The site on this DUF3168 domain-containing protein posed an awkward chemical problem: it consisted largely of loops, with aspartates and arginines close together and little hydrophobic surface between them. Charged groups like these are comfortable in water, and a binder has to compensate for any water it displaces. All structures and binding outcomes described here were computed, and none came from an experiment.

The target: MPSTIDPVSLIVSWLTEHPVDRMSVSTTVPADRDPPFTTVRRTGGQLGLLHDTPLLTVRVWHVSEAEAMEAGRRTLDVLRRMSVEHPAVHSLDVLSLYTDRDPDTGRWYAELNLQVGLAPTLPELY

The starting nanobody (VHH): EVQLVESGGGVVQPGGSLRLSCVASRILLGLTSTAWYRQTPGNQRDWLATIFTSGSKNYADSVKGRFTVSRDNAKNTVYLQMNSLRPEDTALYYCRDLFRDYWGQGTLVTVSS

The two are predicted to dock like this:
Amino acid sequence: MPSTIDPVSLIVSWLTEHPVDRMSVSTTVPADRDPPFTTVRRTGGQLGLLHDTPLLTVRVWHVSEAEAMEAGRRTLDVLRRMSVEHPAVHSLDVLSLYTDRDPDTGRWYAELNLQVGLAPTLPELY
Amino acid sequence: EVQLVESGGGVVQPGGSLRLSCVASRILLGLTSTAWYRQTPGNQRDWLATIFTSGSKNYADSVKGRFTVSRDNAKNTVYLQMNSLRPEDTALYYCRDLFRDYWGQGTLVTVSS
């Protein structure tokens, strides 16, 4: 069961292969550089016997609100292509897009909340 | 060891100005992001301003238009120019290297009538 597709790795790989503004994509905020960069984490989702419908949060970090929103919109366009182009993705629903500022550092980000429907995988039969 | 030293604090009347300095040793401030904070007794530190490696700047709403952050790479120094000071700006002011999370020990600003 846990050997099926890791949805965070899937999104990270997709965004890395289809970069927005040469942004790096990671699961944690990089400690050694300023924005722009993108972070991806799983924030929930239903764990079903036949389907996994993970809830993912993608934050597109930048130095200003306008740049974060613009990069966030472009990242959304890249993500929407997954449901058409990626065989492991049955559906991708965007639940929200908004900007916010980290109150500790003054960095901006656009936050995308996604629900992803993954294609089922079958174990290899012997 | 990395050190950040703030200076330029003092006593000033309302409406006055001060320029704070943050001088670094053993790191180059042009290769990191530097942020300014202030703290009053019994409260958390409040973020005020950030200057990124690119020179882009962000400000908290409470100080936007009155405070300006800048960097002089030749002197390895980041400044906070504080204008139109108010009594509520009285605080201990700190600089922080955002990449390595080093803090200075602070410089005191008192705005009193």

Numbering is sequential along each chain, rather than by an antibody scheme. In the starting model, binder S33 and T53 hydrogen-bonded to target D34, with binder F52 and F99 resting against the same residue. Binder R96 formed a salt bridge with target D104, while binder Y37, W47, T50, N58, Y59 and L98 met the target stretch from R101 to G106.

## Mutant 1: R100K

R100K: essentially no change in predicted binding. Neither the arginine nor the lysine at this CDR3 position made lasting contact with the target, and the swap preserved the positive charge. The starting design remained the best so far.

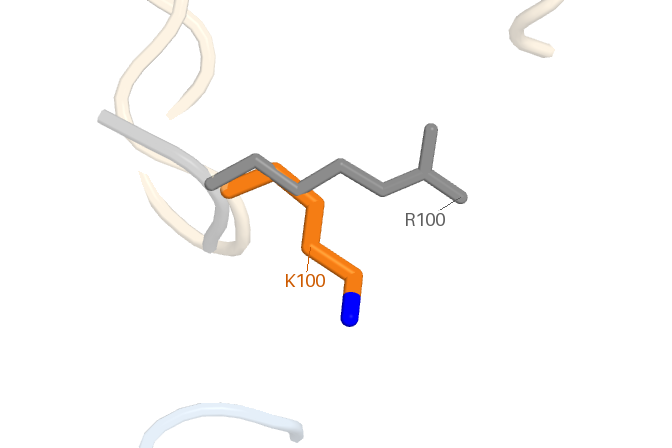
R100K, with no target residue near enough to draw; close-ups show the old side chain in gray, the new one in orange and target residues in blue. Here and below, any dashes link polar atoms that lie close in one sampled model; the description keeps to bonds found in a majority of the models.

## Mutant 2: T53E/N58K

T53E/N58K on the binder: predicted binding sharply down versus the best design so far. In CDR2, T53 had hydrogen-bonded to target D34 through both backbone and side chain, and N58 to the backbone of target V63 and G106. The mutant could not be placed reliably and was dropped. Glutamate may have repelled D34, and lysine may have fitted poorly against the backbone, but their effects could not be separated.

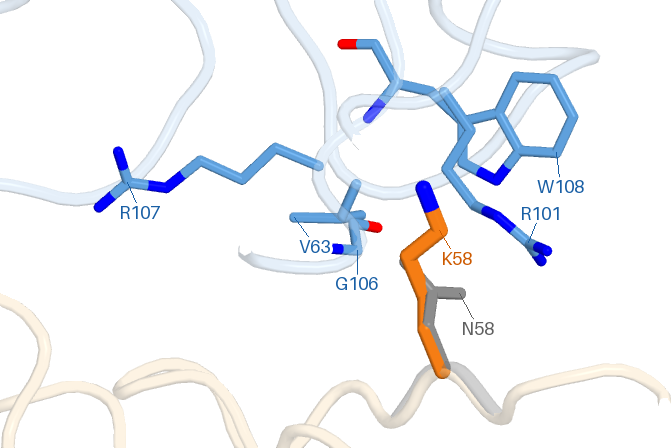
N58K, with the mutant laid onto the earlier pose beside target V63, R101, G106, R107 and W108.

## Mutant 3: S33A

With S33A installed, the nanobody was predicted to be an inferior binder. Alanine removed the CDR1 hydroxyl that had hydrogen-bonded to target D34, and the binding position became uncertain. A partly covered carboxylate generally needs donors to replace water, which probably explained the loss. Serine stayed.

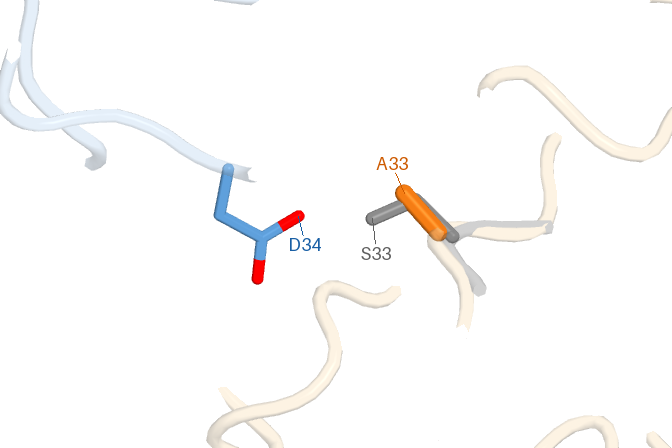
S33A beside target D34.

## Mutant 4: S33T

S33T: about the same predicted binding. Threonine kept a hydroxyl and, like serine, hydrogen-bonded to target D34. Alongside the alanine result, this suggested that the hydroxyl mattered and an extra methyl group was tolerated. The mutant was not adopted.

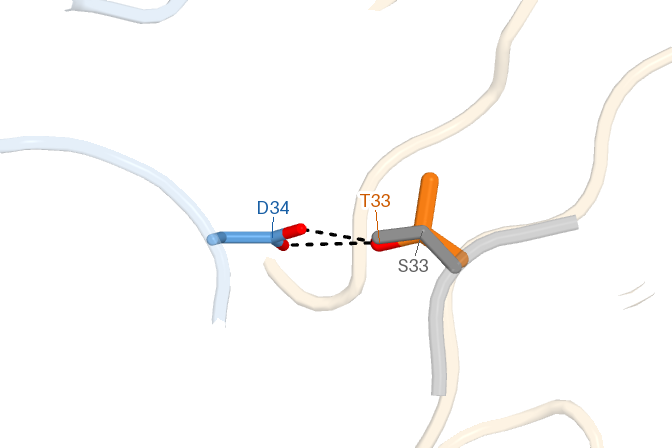
S33T beside target D34.

## Mutant 5: S54A

S54A on the binder: predicted binding up versus the best design so far. This CDR2 residue only grazed target D34, whether serine or alanine, so the contacts did not explain the gain. Alanine might have favored a useful loop shape next to binder T53. S54A was carried forward.

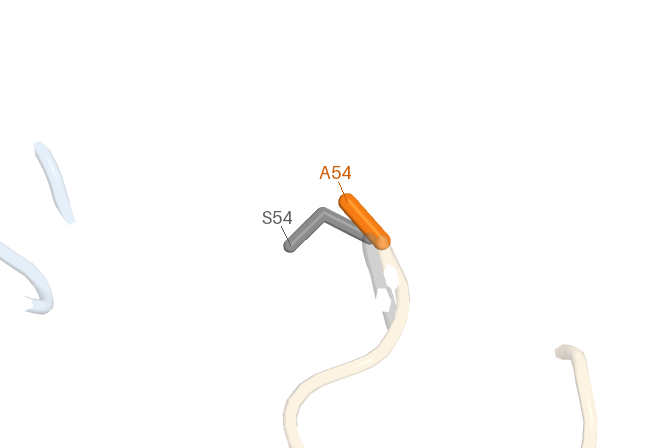
S54A, with no target residue close enough to be drawn.

## Mutant 6: F52T

With F52T installed, the nanobody was predicted to be a far inferior binder. The CDR2 phenylalanine had lain against target D34, V63 and R107, and with threonine no convincing complex emerged. A broad ring can cover both a valine and the flat face of an arginine, and threonine was probably too small to span that surface. F52 was retained.

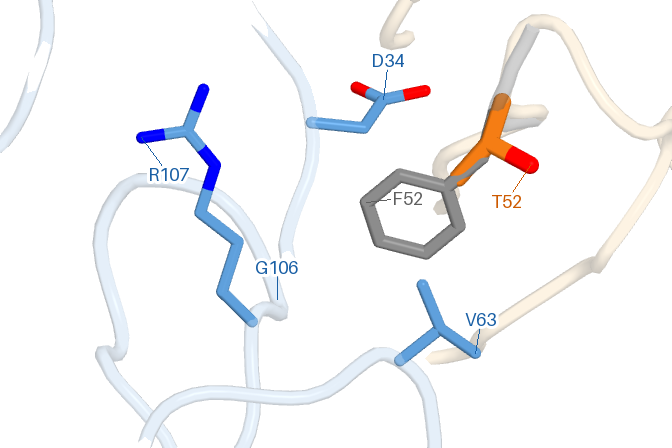
F52T, with the mutant laid onto the earlier pose near target D34, V63, G106 and R107.

## Mutant 7: F99W

F99W: a worse predicted binder. Like phenylalanine, the CDR3 tryptophan rested against target D32, R33 and D34, and it even added a hydrogen bond to D34. The contacts therefore gave no clear reason for the decline. The larger ring may have sat less comfortably, and an aspartate that already had donors may have gained little from another. F99 stayed.

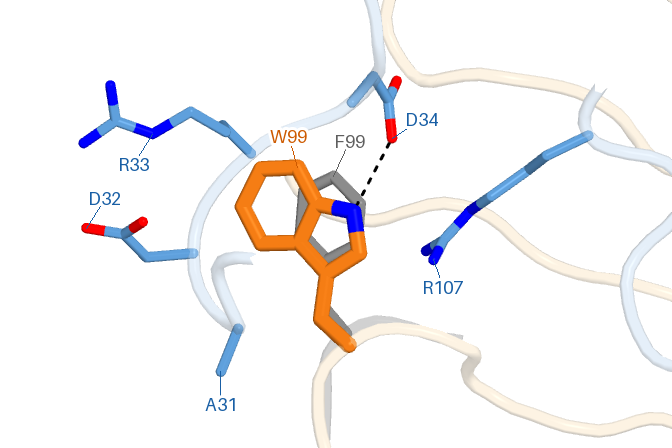
F99W among target A31, D32, R33, D34 and R107.

## Mutant 8: L28D

L28D on the binder: computed binding rose relative to the best design so far. Neither residue at this CDR1 position engaged the target consistently, so any benefit was presumably indirect. Aspartate could have altered the loop's conformation or the binder's overall electrostatics. L28D was carried forward alongside S54A.

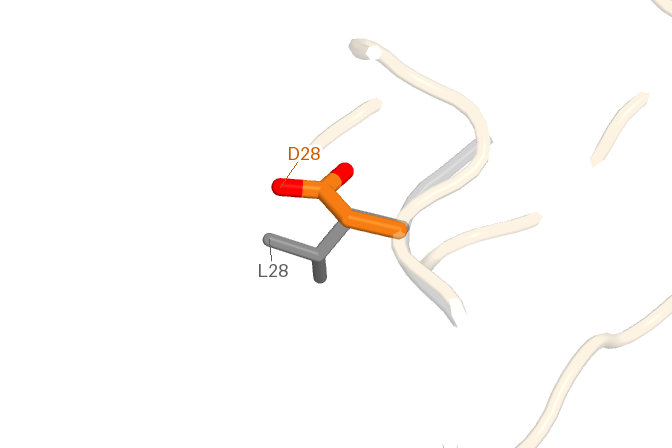
L28D, with no target residue within drawing distance.

## Mutant 9: S56Y

With S56Y installed, the nanobody was expected to bind far more weakly. Both serine and tyrosine at this CDR2 position lay against target V63, so no lost contact accounted for the drop. One plausible reading was that the bulky ring crowded a spot where a small residue had fitted easily. The change was discarded.

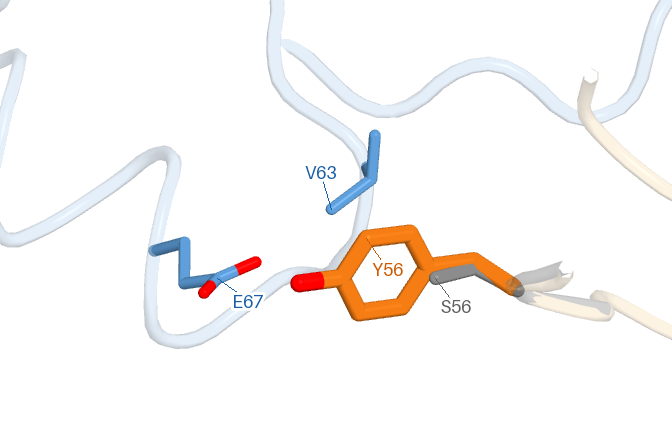
S56Y near target V63 and E67.

## Mutant 10: L98F

L98F: a weaker binder in the prediction. Leucine in CDR3 had leaned on target T105, and phenylalanine did the same without finding another partner. The contacts left the cause open, although a branched aliphatic side chain may have matched the small threonine better than a rigid ring did. L98 was kept.

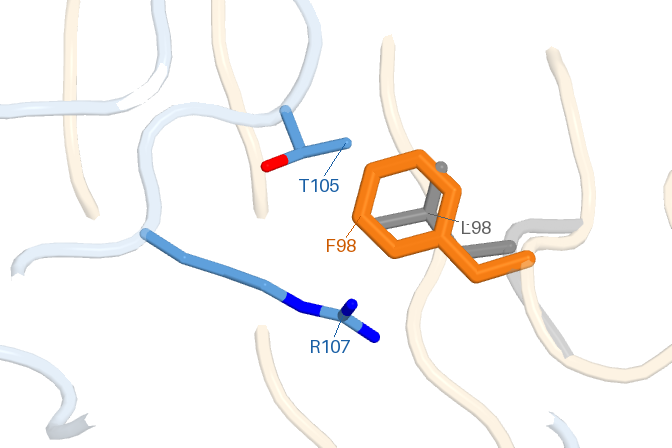
L98F near target T105 and R107.

## Mutant 11: S33T/K57I

S33T/K57I on the binder: predicted binding up against the best design so far. T33 preserved the hydrogen bond to target D34, and position 57 in CDR2 had no persistent target contact as either lysine or isoleucine. Neighboring binder S56 eased away from target V63, so nothing in the contacts explained the improvement.

S33T alone had been neutral, which hinted at K57I, perhaps through isoleucine's preference for an extended backbone. However, that comparison came from an earlier design, and K57I was never tried alone. Both changes were carried forward, with the credit belonging to the pair.

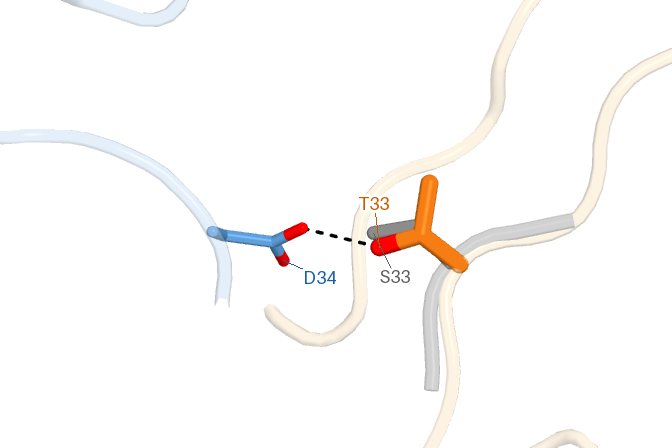
The S33T change of S33T/K57I, beside target D34.

## Mutant 12: N58R

With N58R installed, the nanobody was modelled as a much poorer binder. Asparagine had hydrogen-bonded to the backbone of target V63 and G106, whereas the arginine mutant had no dependable placement. Backbone hydrogen bonds demand a particular reach, which a long side chain probably overshot, and nearby target R101 and R107 may have repelled the charge. The earlier mutant containing N58K was consistent with this. N58 stayed.

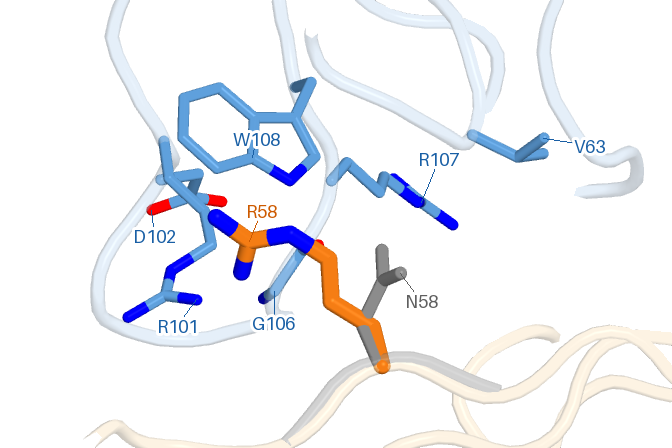
N58R, with the mutant laid onto the earlier pose among target V63, R101, D102, G106, R107 and W108.

## Mutant 13: R96Y

R96Y: a far worse predicted binder. The change removed the CDR3 arginine's salt bridge with target D104, and the model no longer settled on a trustworthy arrangement. Tyrosine can donate a hydrogen bond but cannot balance a negative charge, so the ion pair was likely important. R96 was retained.

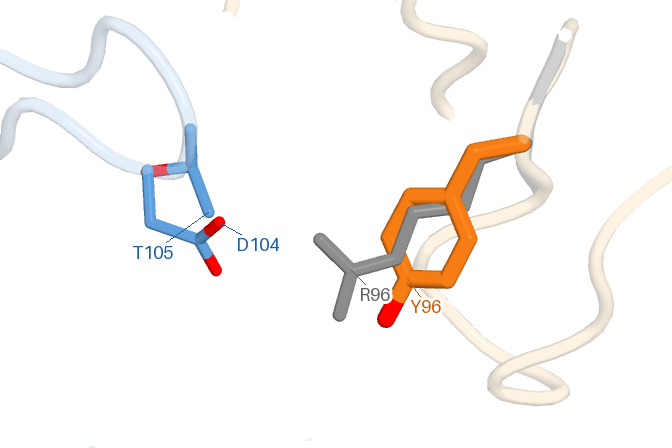
R96Y, with the mutant laid onto the earlier pose beside target D104 and T105.

## Mutant 14: F52L/S56Y

F52L/S56Y on the binder: predicted binding far below the best design so far. The nanobody shifted to a different pose. Binder F52 had covered target D34, V63 and R107, but L52 met target S9; binder S56 had brushed target V63, but Y56 skimmed target I5. Because S56Y had already been very damaging alone, this said little about leucine itself. Neither change was kept.

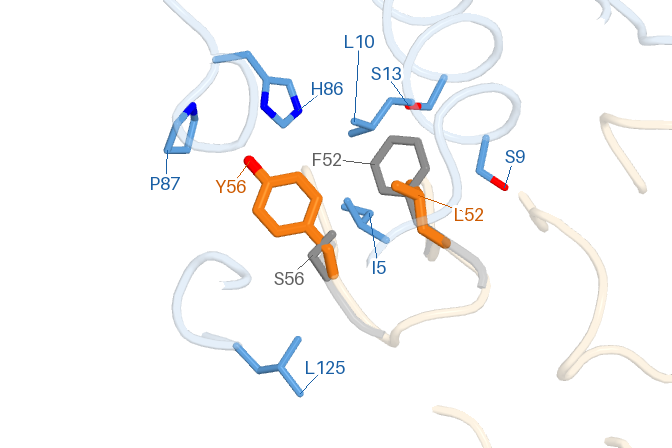
F52L/S56Y, with the old binder laid onto the new pose near target I5, S9, L10, S13, H86, P87 and L125.

## Mutant 15: T33P

With T33P installed, the nanobody was predicted to be a greatly inferior binder. Proline still touched target D34 but could not supply threonine's hydrogen bond, and it may also have distorted CDR1. New packing appeared between binder F52 and target P35, binder T53 and target D34, and binder F99 and target A31. That extra contact apparently did not compensate, and T33 stayed.

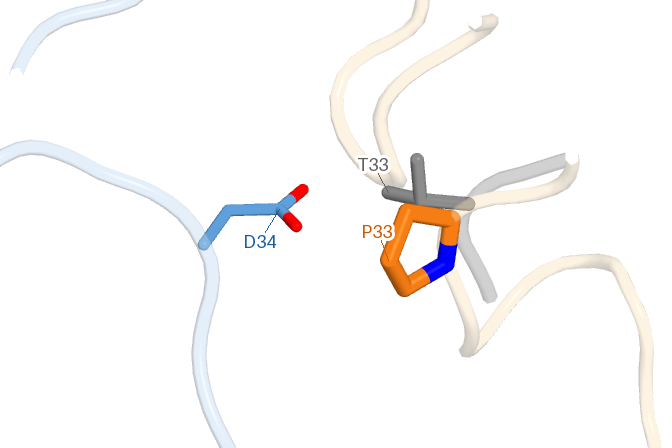
T33P beside target D34.

## Mutant 16: F52K

F52K: a much worse binder by prediction. The ring's contacts with target D34, V63 and R107 disappeared, the pose changed, and lysine found no stable partner. Although lysine could in principle have paired with D34, it would also have put a positive charge near R107. As with F52T, losing the broad nonpolar surface seemed the simplest explanation, and the change was rejected.

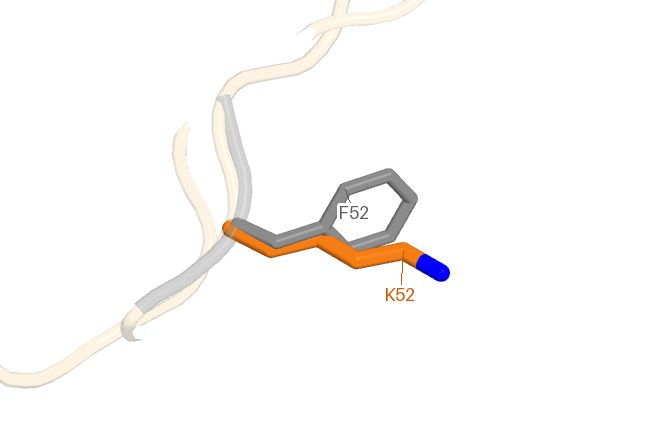
F52K, with the old binder laid onto the new pose and no target residue near enough to draw.

## The resulting design and what the target favored

The best design overall was mutant 11, which carried L28D/S33T/S54A/K57I. It was predicted to bind far better than the starting nanobody, and its interface was modelled with confidence.

Its sequence: EVQLVESGGGVVQPGGSLRLSCVASRIDLGLTTTAWYRQTPGNQRDWLATIFTAGSINYADSVKGRFTVSRDNAKNTVYLQMNSLRPEDTALYYCRDLFRDYWGQGTLVTVSS

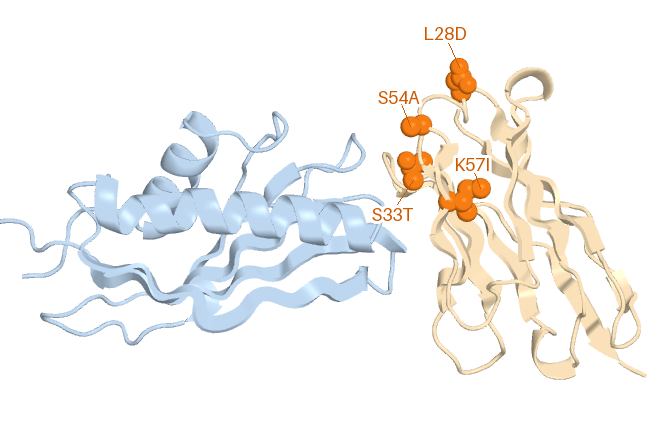
The whole final complex, with the target in pale blue, the binder in pale orange and side chains that differ from the start as orange spheres.

The predicted gains came without new target contacts. Binder D28, A54 and the T33/I57 pair were worth keeping, though their mechanisms remained uncertain. Binder Y37, T50 and Y59 hydrogen-bonded to target D104, T105 and R101 respectively, and binder W47 lay across that same stretch, but none of these was varied.

Above all, the predictions favored giving each of the target's contacted aspartates D34 and D104 a suitable partner. For D34, that meant serine or threonine at binder position 33, supported in the model by hydrogen bonds from binder T53. For D104, it meant arginine at binder position 96. Around those polar anchors, the favored binder had phenylalanine at 52 to span the target surface, asparagine at 58 to meet its backbone, and leucine at 98 and phenylalanine at 99 to rest against its loops.

The predictions argued against removing the hydroxyl at binder position 33 or the charge at 96, putting a small polar or charged residue at 52, or placing a long cation at 58. They also disfavored the larger aromatics tried at 56, 98 and 99. The best predicted binding came from preserving the size and chemistry of the central contacts while adjusting the residues around them.